User: The target is 3-isopropylmalate dehydratase from Alcaligenaceae, possibly just one domain of it.

Target sequence: MTQRHRVWRVGENIDTDALAPGAYMKLDLQAMASHCLENHYPGLAAAIRPGDVLVAGHNFGIGSSREQAAGVLVQLGVKAVVAPSFSGLYFRNAFNLGLLAVVCADADRIPEGSEIEIDTDAAVIRVFASPTRAAGTSHSQDGNAHPDPASARVLACQKIPDFLANMAKAGGLLAQLQQQLAHTTP

Starting minibinder: MSEKELLKELKELMKNPKIPFRSKKELEKEIRSIKDKKLKVAYLEIVIENARRFKKETDEFLKKQ

The two are predicted to dock like this:
Amino acid sequence: MTQRHRVWRVGENIDTDALAPGAYMKLDLQAMASHCLENHYPGLAAAIRPGDVLVAGHNFGIGSSREQAAGVLVQLGVKAVVAPSFSGLYFRNAFNLGLLAVVCADADRIPEGSEIEIDTDAAVIRVFASPTRAAGTSHSQDGNAHPDPASARVLACQKIPDFLANMAKAGGLLAQLQQQLAHTTP
Amino acid sequence: MSEKELLKELKELMKNPKIPFRSKKELEKEIRSIKDKKLKVAYLEIVIENARRFKKETDEFLKKQ
Repeated sequence: MTQRHRVWRVGENIDTDALAPGAYMKLDLQAMASHCLENHYPGLAAAIRPGDVLVAGHNFGIGSSREQAAGVLVQLGVKAVVAPSFSGLYFRNAFNLGLLAVVCADADRIPEGSEIEIDTDAAVIRVFASPTRAAGTSHSQDGNAHPDPASARVLACQKIPDFLANMAKAGGLLAQLQQQLAHTTP
Repeated sequence: MSEKELLKELKELMKNPKIPFRSKKELEKEIRSIKDKKLKVAYLEIVIENARRFKKETDEFLKKQ
């Protein structure tokens, strides 16, 4: 039905320089993307595969208005970022470039290595334990034990209006406009 | 609105940081390539409408986060 996405976690206050370091601004986007989050999560840029998602803490994308901070994630194949809050300029750049930005107050309940479904119509994120974690759940080590591995945890997220959701699917604002114009001519 | 008036309005929207245009030069080139005057006016109207709606939708969404 909906796709399941592998989860990579980063912290809170991830700024635009962490995502697209100023030291590499003269590189093309593909080369710059290999340095994305290199000091916050070494090896992440090389490990990301198309369709993966980032889960972050508060204030994702604070700092400058550089489009490259969203562009590098798109270049790496990141489908979405899930966080409790985003910088307003970052949020706008993300949708303009076709990156889905999902506001989820309970994003801290999404473990690294889990899989999620993002249902924008229902405004929920369904969280599934990883196969390795599911095999280990009978050996809970703390008070954060997950439900039975056969069931998904459902987290509410803020409803993304259809206009913005369709923009992300189309690949950004310019792509969406071009699609609309093509449908208005005989 | 006339093509001249629509182009002026688009230039004002391009100055707004809450309306990121990924490639202003490519958009301007695309507009210049449209030879049919009625089609160019329709294209400009759609561009402006979507840009204003983008700002409205993002403003409303971000107030709630």

Reply: Every structure and outcome here is predicted, and none rests on measurement.

User: Would Q65N tighten or loosen the grip on the target?

Reply: Loosen it, the prediction says. The binder's terminal Gln65 rests on target Ser85 and Val103 and hydrogen-bonds to the Phe86 backbone. Asparagine, one carbon shorter, seems unable to reach them and touches only target Gln158.

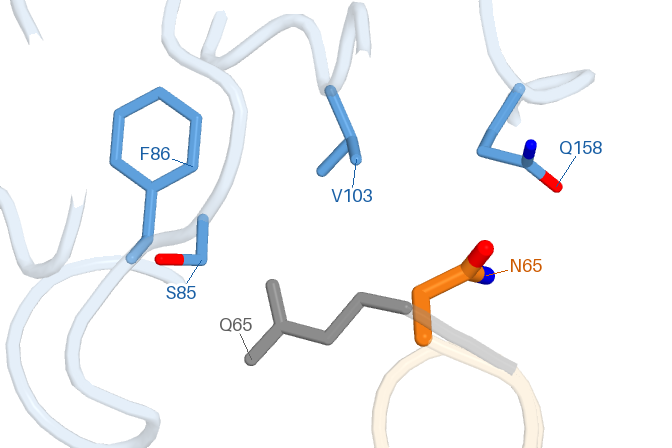
Q65N (old side chain gray, new orange) with target Ser85, Phe86, Val103 and Gln158 in blue. Throughout, dashed lines are the polar contacts of just the one model drawn; the discussion ignores those that don't recur across predictions.

User: Would you expect L62E to destabilise the complex?

Reply: No, stability likely stays the same. Leu62, on the binder's third helix, lies against target Gly88 and Phe91. Glutamate keeps Phe91 and trades Gly88 for a salt bridge to target Arg92, perhaps an even exchange. The parent sequence stands.

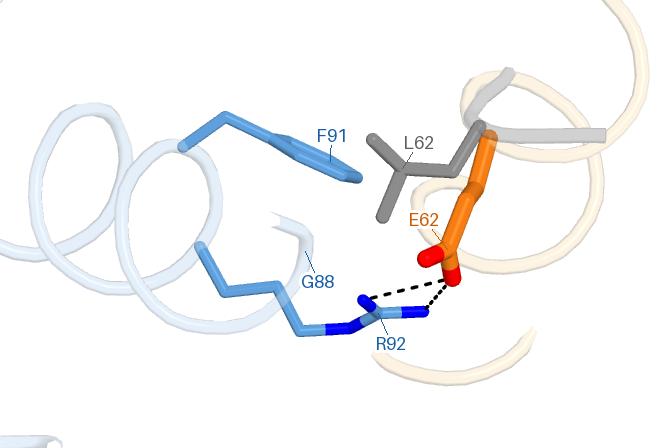
L62E beside target Gly88, Phe91 and Arg92.

User: Give a verdict on V47A: tighter, looser or the same binding?

Reply: Much tighter, as modelled. Both side chains touch target Leu177 from the third helix, but binder Phe21 and Leu39 now also meet target Leu173 and Leu181. Small, helix-friendly alanine may let the binder settle closer to this hydrophobic face. V47A enters the parent sequence.

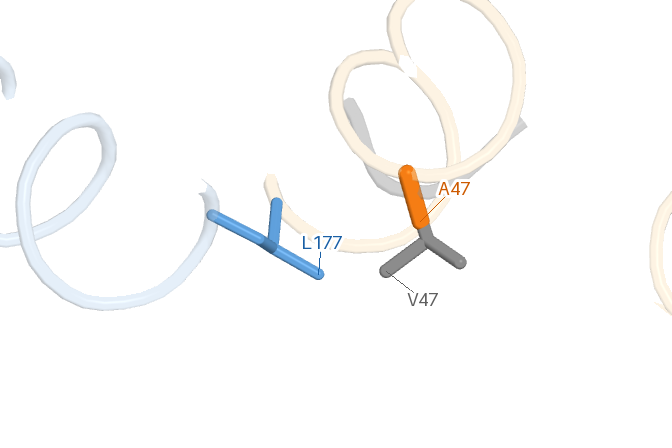
V47A beside target Leu177.

User: Before I order L62T, does it hurt binding?

Reply: Yes, predicted binding suffers badly. Leucine covers target Gly88 and Phe91, whereas this candidate has no reliable placement on the target. Short, beta-branched threonine may both fall short of that patch and weaken the helix.

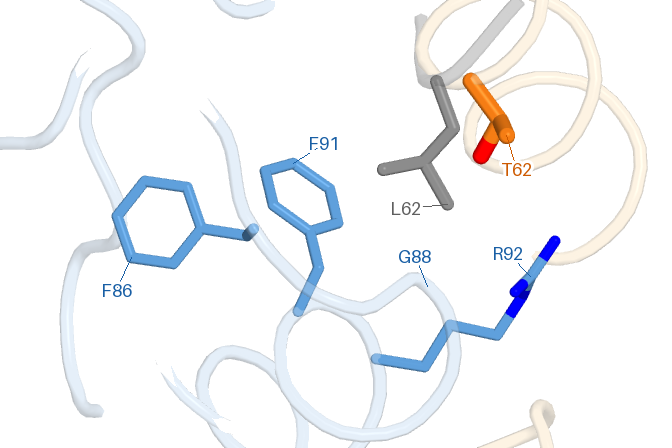
L62T overlaid on the parent's pose, with target Phe86, Gly88, Phe91 and Arg92.

User: Does R53V tighten or loosen the grip?

Reply: Neither, likely. Valine leans on target Phe163 from the third helix just as Arg53 does, so the positive charge appears dispensable. The parent keeps arginine.

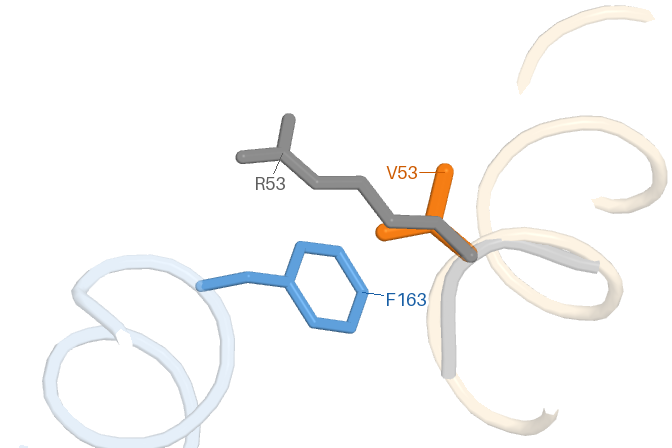
R53V beside target Phe163.

User: Would you expect R53F to destabilise the complex?

Reply: Yes, it is likely destabilised. Phenylalanine also touches target Phe163, and a few contacts appear elsewhere, so the contacts don't explain the decline. Pairing two aromatic rings is no guarantee of a gain.

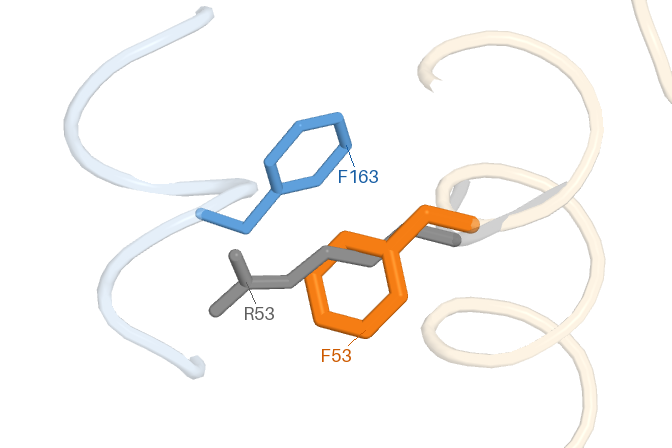
R53F next to target Phe163.

User: Your verdict on T58Q with Q65R?

Reply: Far looser, by prediction, with no dependable bound arrangement. In the parent, third-helix Thr58 nestles among target Phe91, Arg92 and Leu164 and hydrogen-bonds to Arg92, while Gln65 holds the target's Phe86 backbone. Longer side chains could disturb either site, and this candidate cannot separate the two.

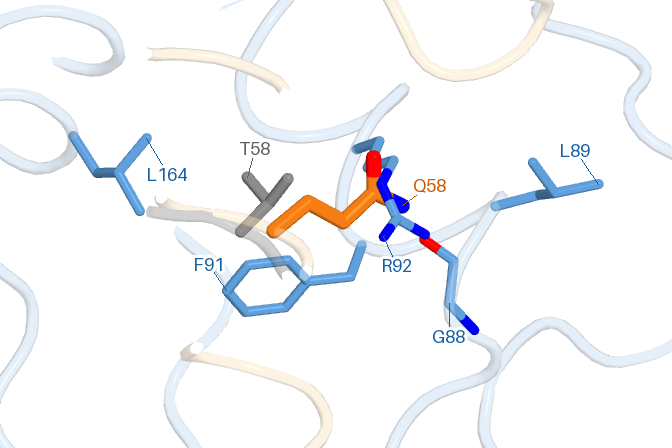
T58Q overlaid on the parent's pose, with target Gly88, Phe91, Arg92 and Leu164.

User: Before I order K18W with F61M, do they hurt binding?

Reply: No, they are predicted to be essentially neutral. In the binder's loop, tryptophan removes Lys18's positive charge from beside target Arg92 and adds a backbone hydrogen bond to Asn96. On the third helix, methionine keeps Phe61's contacts with target Phe91, Gln158, Ile160 and Pro161 but loses Val103 and Lys159. A gain and a loss may cancel. Neither mutation is kept.

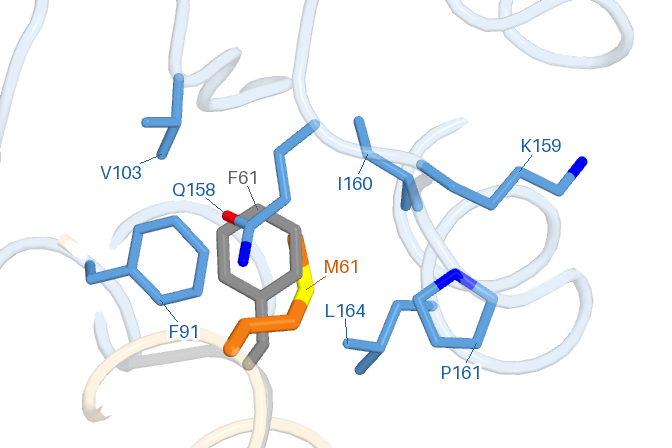
F61M among target Phe91, Val103, Gln158, Lys159, Ile160 and Pro161.

User: Would I46S tighten or loosen the grip?

Reply: Loosen it greatly, in the model. Ile46, on the third helix, presses against target Leu177 and Gln180, while serine only grazes Leu177. This position seems to need hydrophobic bulk, unlike neighbouring position 47.

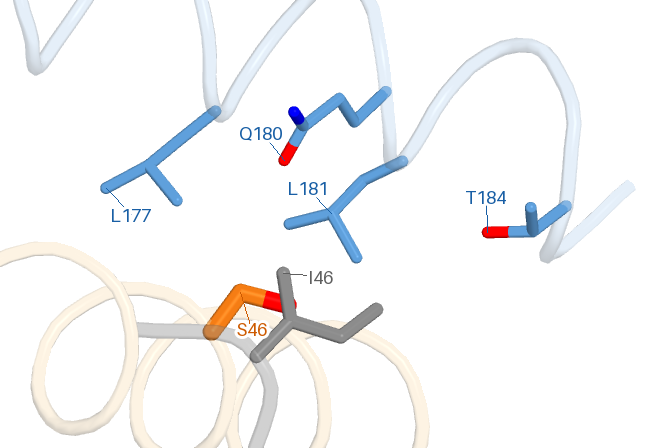
I46S facing target Leu177, Gln180, Leu181 and Thr184.

User: Would you expect K18Y with T58Q to destabilise the complex?

Reply: Yes, likely severely, and no credible pose emerges. Both original residues contact target Arg92. Suspicion falls on T58Q, shared with an earlier candidate that fared as badly, but neither mutation is tested alone.

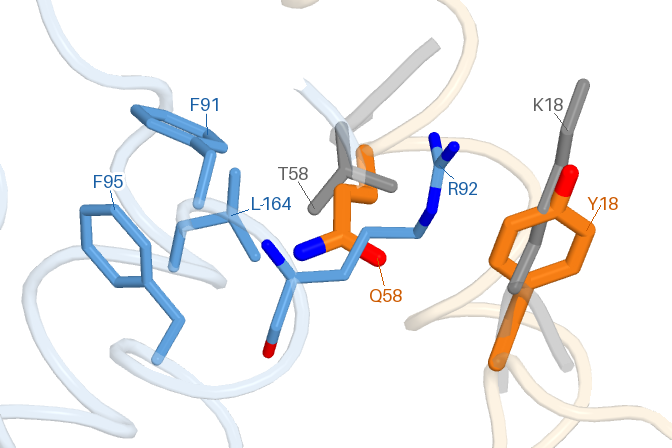
T58Q and K18Y with target Phe91, Arg92, Phe95 and Leu164.

User: Your verdict on T58W?

Reply: Much looser, as computed, again without a trustworthy pose. This time position 58 changes alone. Tryptophan probably overfills the space among target Phe91, Arg92 and Leu164, and it lacks the hydroxyl threonine offers Arg92. Crowding would fit the glutamine candidates too.

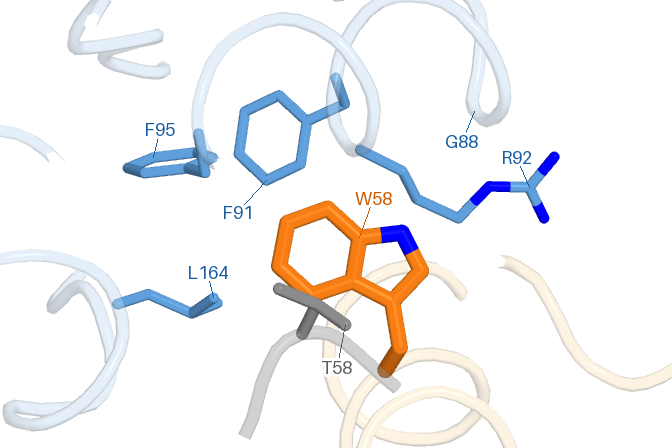
T58W among target Gly88, Phe91, Arg92, Phe95 and Leu164.

User: Before I order R53Q, does it hurt binding?

Reply: No, the predicted effect is essentially neutral. Glutamine preserves arginine's contact with target Phe163. The position seems to accept charged, polar or small aliphatic side chains more readily than a bulky ring. The parent is unchanged.

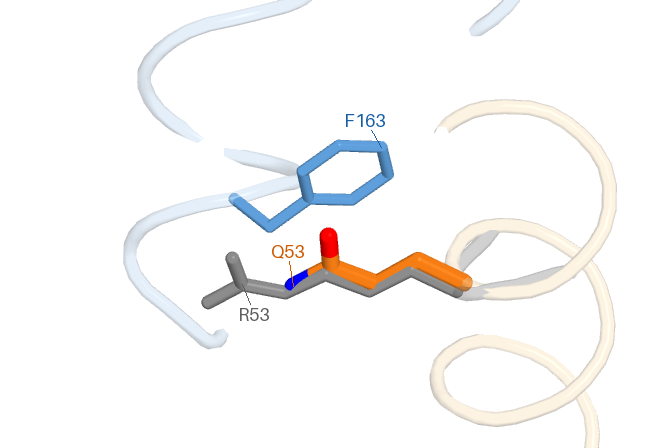
R53Q against target Phe163.

User: Would L27V with Q65Y tighten or loosen the grip?

Reply: Loosen it sharply, the prediction says. On the second helix, the shorter valine nearly loses Leu27's contact with target Leu174. Tyr65 gives up target Ser85, Val103 and the Phe86 hydrogen bond, touching only Gln158, and binder Phe61 loses its backbone bond to that residue. Either mutation could be responsible.

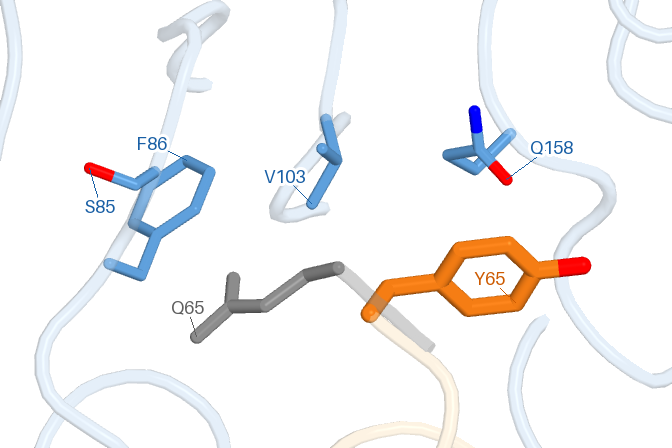
Q65Y with target Ser85, Phe86, Val103 and Gln158.

User: Would you expect R22S to destabilise the complex?

Reply: No, it is likely stabilised. In the current parent, Arg22 on the second helix scarcely reaches target Asn96. Serine hydrogen-bonds to it and sits against target Glu67 and Leu97, so a compact polar group apparently fits better than a long, flexible one. R22S is carried forward.

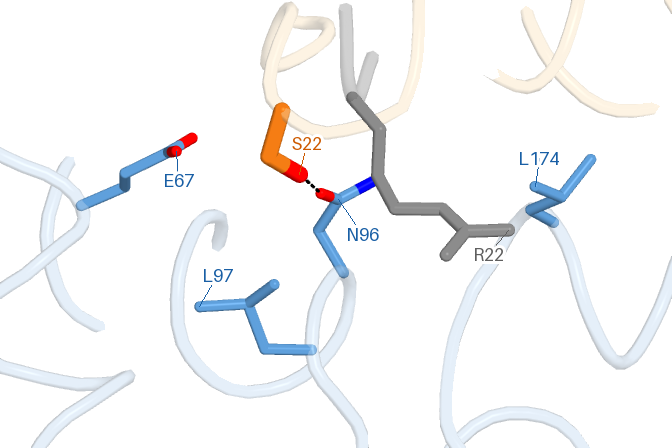
R22S with target Glu67, Asn96, Leu97 and Leu174.

User: Your verdict on S23V with E57V?

Reply: Far tighter, as modelled. Second-helix position 23 shifts from target Leu174 to Leu173, and third-helix position 57 from target Phe163 to Pro161 and Leu164. Both put a nonpolar side chain on a nonpolar surface, which plausibly helps. The binder's loop also shifts, taking Lys18 away from the like charge of target Arg92. The credit can't be divided, and both mutations join the parent sequence.

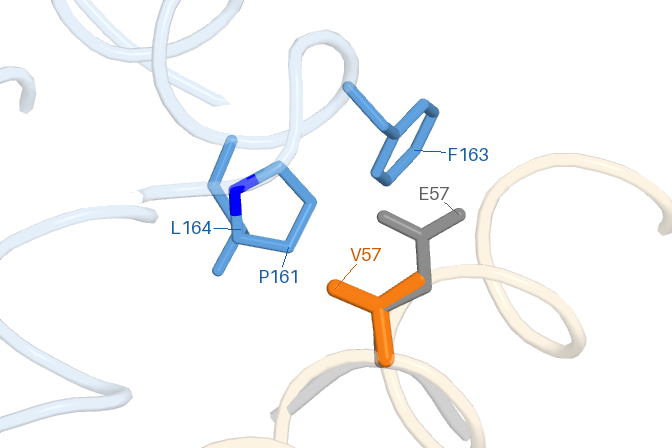
E57V with target Pro161, Phe163 and Leu164.

User: Before I order K18F with L62F, do they hurt binding?

Reply: Yes, predicted binding suffers greatly. Lys18 is by now hardly engaged, whereas Phe18 reaches target Leu89, Arg92 and Asn96. Phe62 adds target Arg92 to leucine's contacts. However, binder Pro17 loses target Arg92, Ile19 loses Leu173, and Phe61 loses its backbone bond to Gln158. One or both rings may displace better interactions.

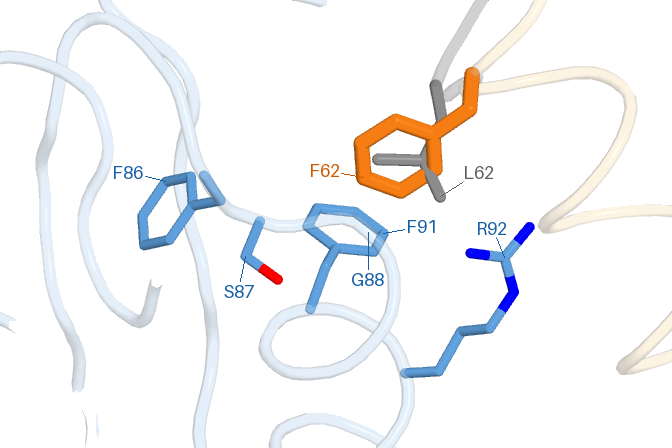
L62F with target Phe86, Gly88, Phe91 and Arg92.

User: Would L62H tighten or loosen the grip?

Reply: Loosen it a great deal, by prediction. Histidine keeps target Gly88 but loses Phe91, and binder Pro17, Ile19 and Ile46 shed contacts too. Position 62 seems to prefer a flexible, helix-friendly side chain that reaches Phe91, as leucine and glutamate do, over a ring or a beta-branch.

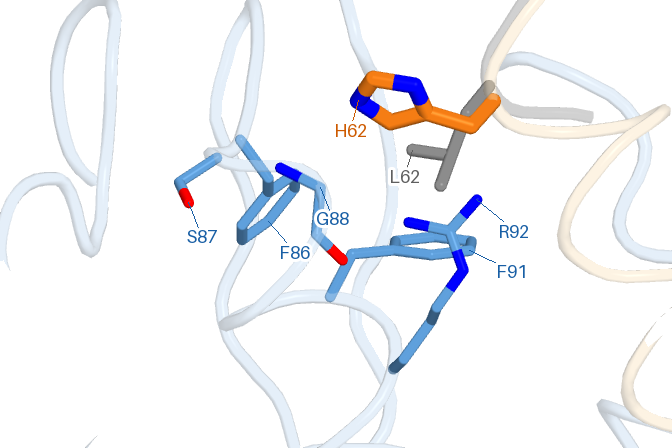
L62H near target Phe86, Gly88, Phe91 and Arg92.

User: Which design comes out best?

Reply: The one carrying V47A, R22S, S23V and E57V. It is predicted to bind far better than the start, with a confidently modelled interface.

Final sequence: MSEKELLKELKELMKNPKIPFSVKKELEKEIRSIKDKKLKVAYLEIAIENARRFKKVTDEFLKKQ

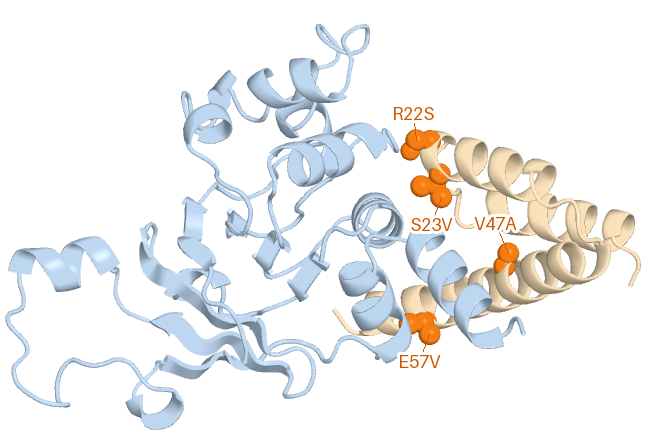
The final complex, with the target pale blue, the binder pale orange and the changed side chains as orange spheres.

User: What does this target want from a binder?

Reply: The predictions favor a close, mostly hydrophobic fit along the binder's third helix. Against the target helix bearing Leu177, that means bulk at Ile46 and a small Ala47. Around target Phe91, Arg92 and Leu164, they favor compact Thr58 with its hydrogen bond, and Leu62, although glutamate is tolerated there. Binder Phe54 and Phe61 also pack broadly, and Asp59 pairs with target Arg92, though none of these three is tested alone.

They also favor Gln65 for reaching the target's Phe86 backbone, small polar Ser22 near target Glu67, and valines at 23 and 57, judged as a pair. Position 53 is fairly permissive.

The predictions argue against enlarging Thr58, shortening Gln65, serine at 46, phenylalanine at 53, and threonine or histidine at 62.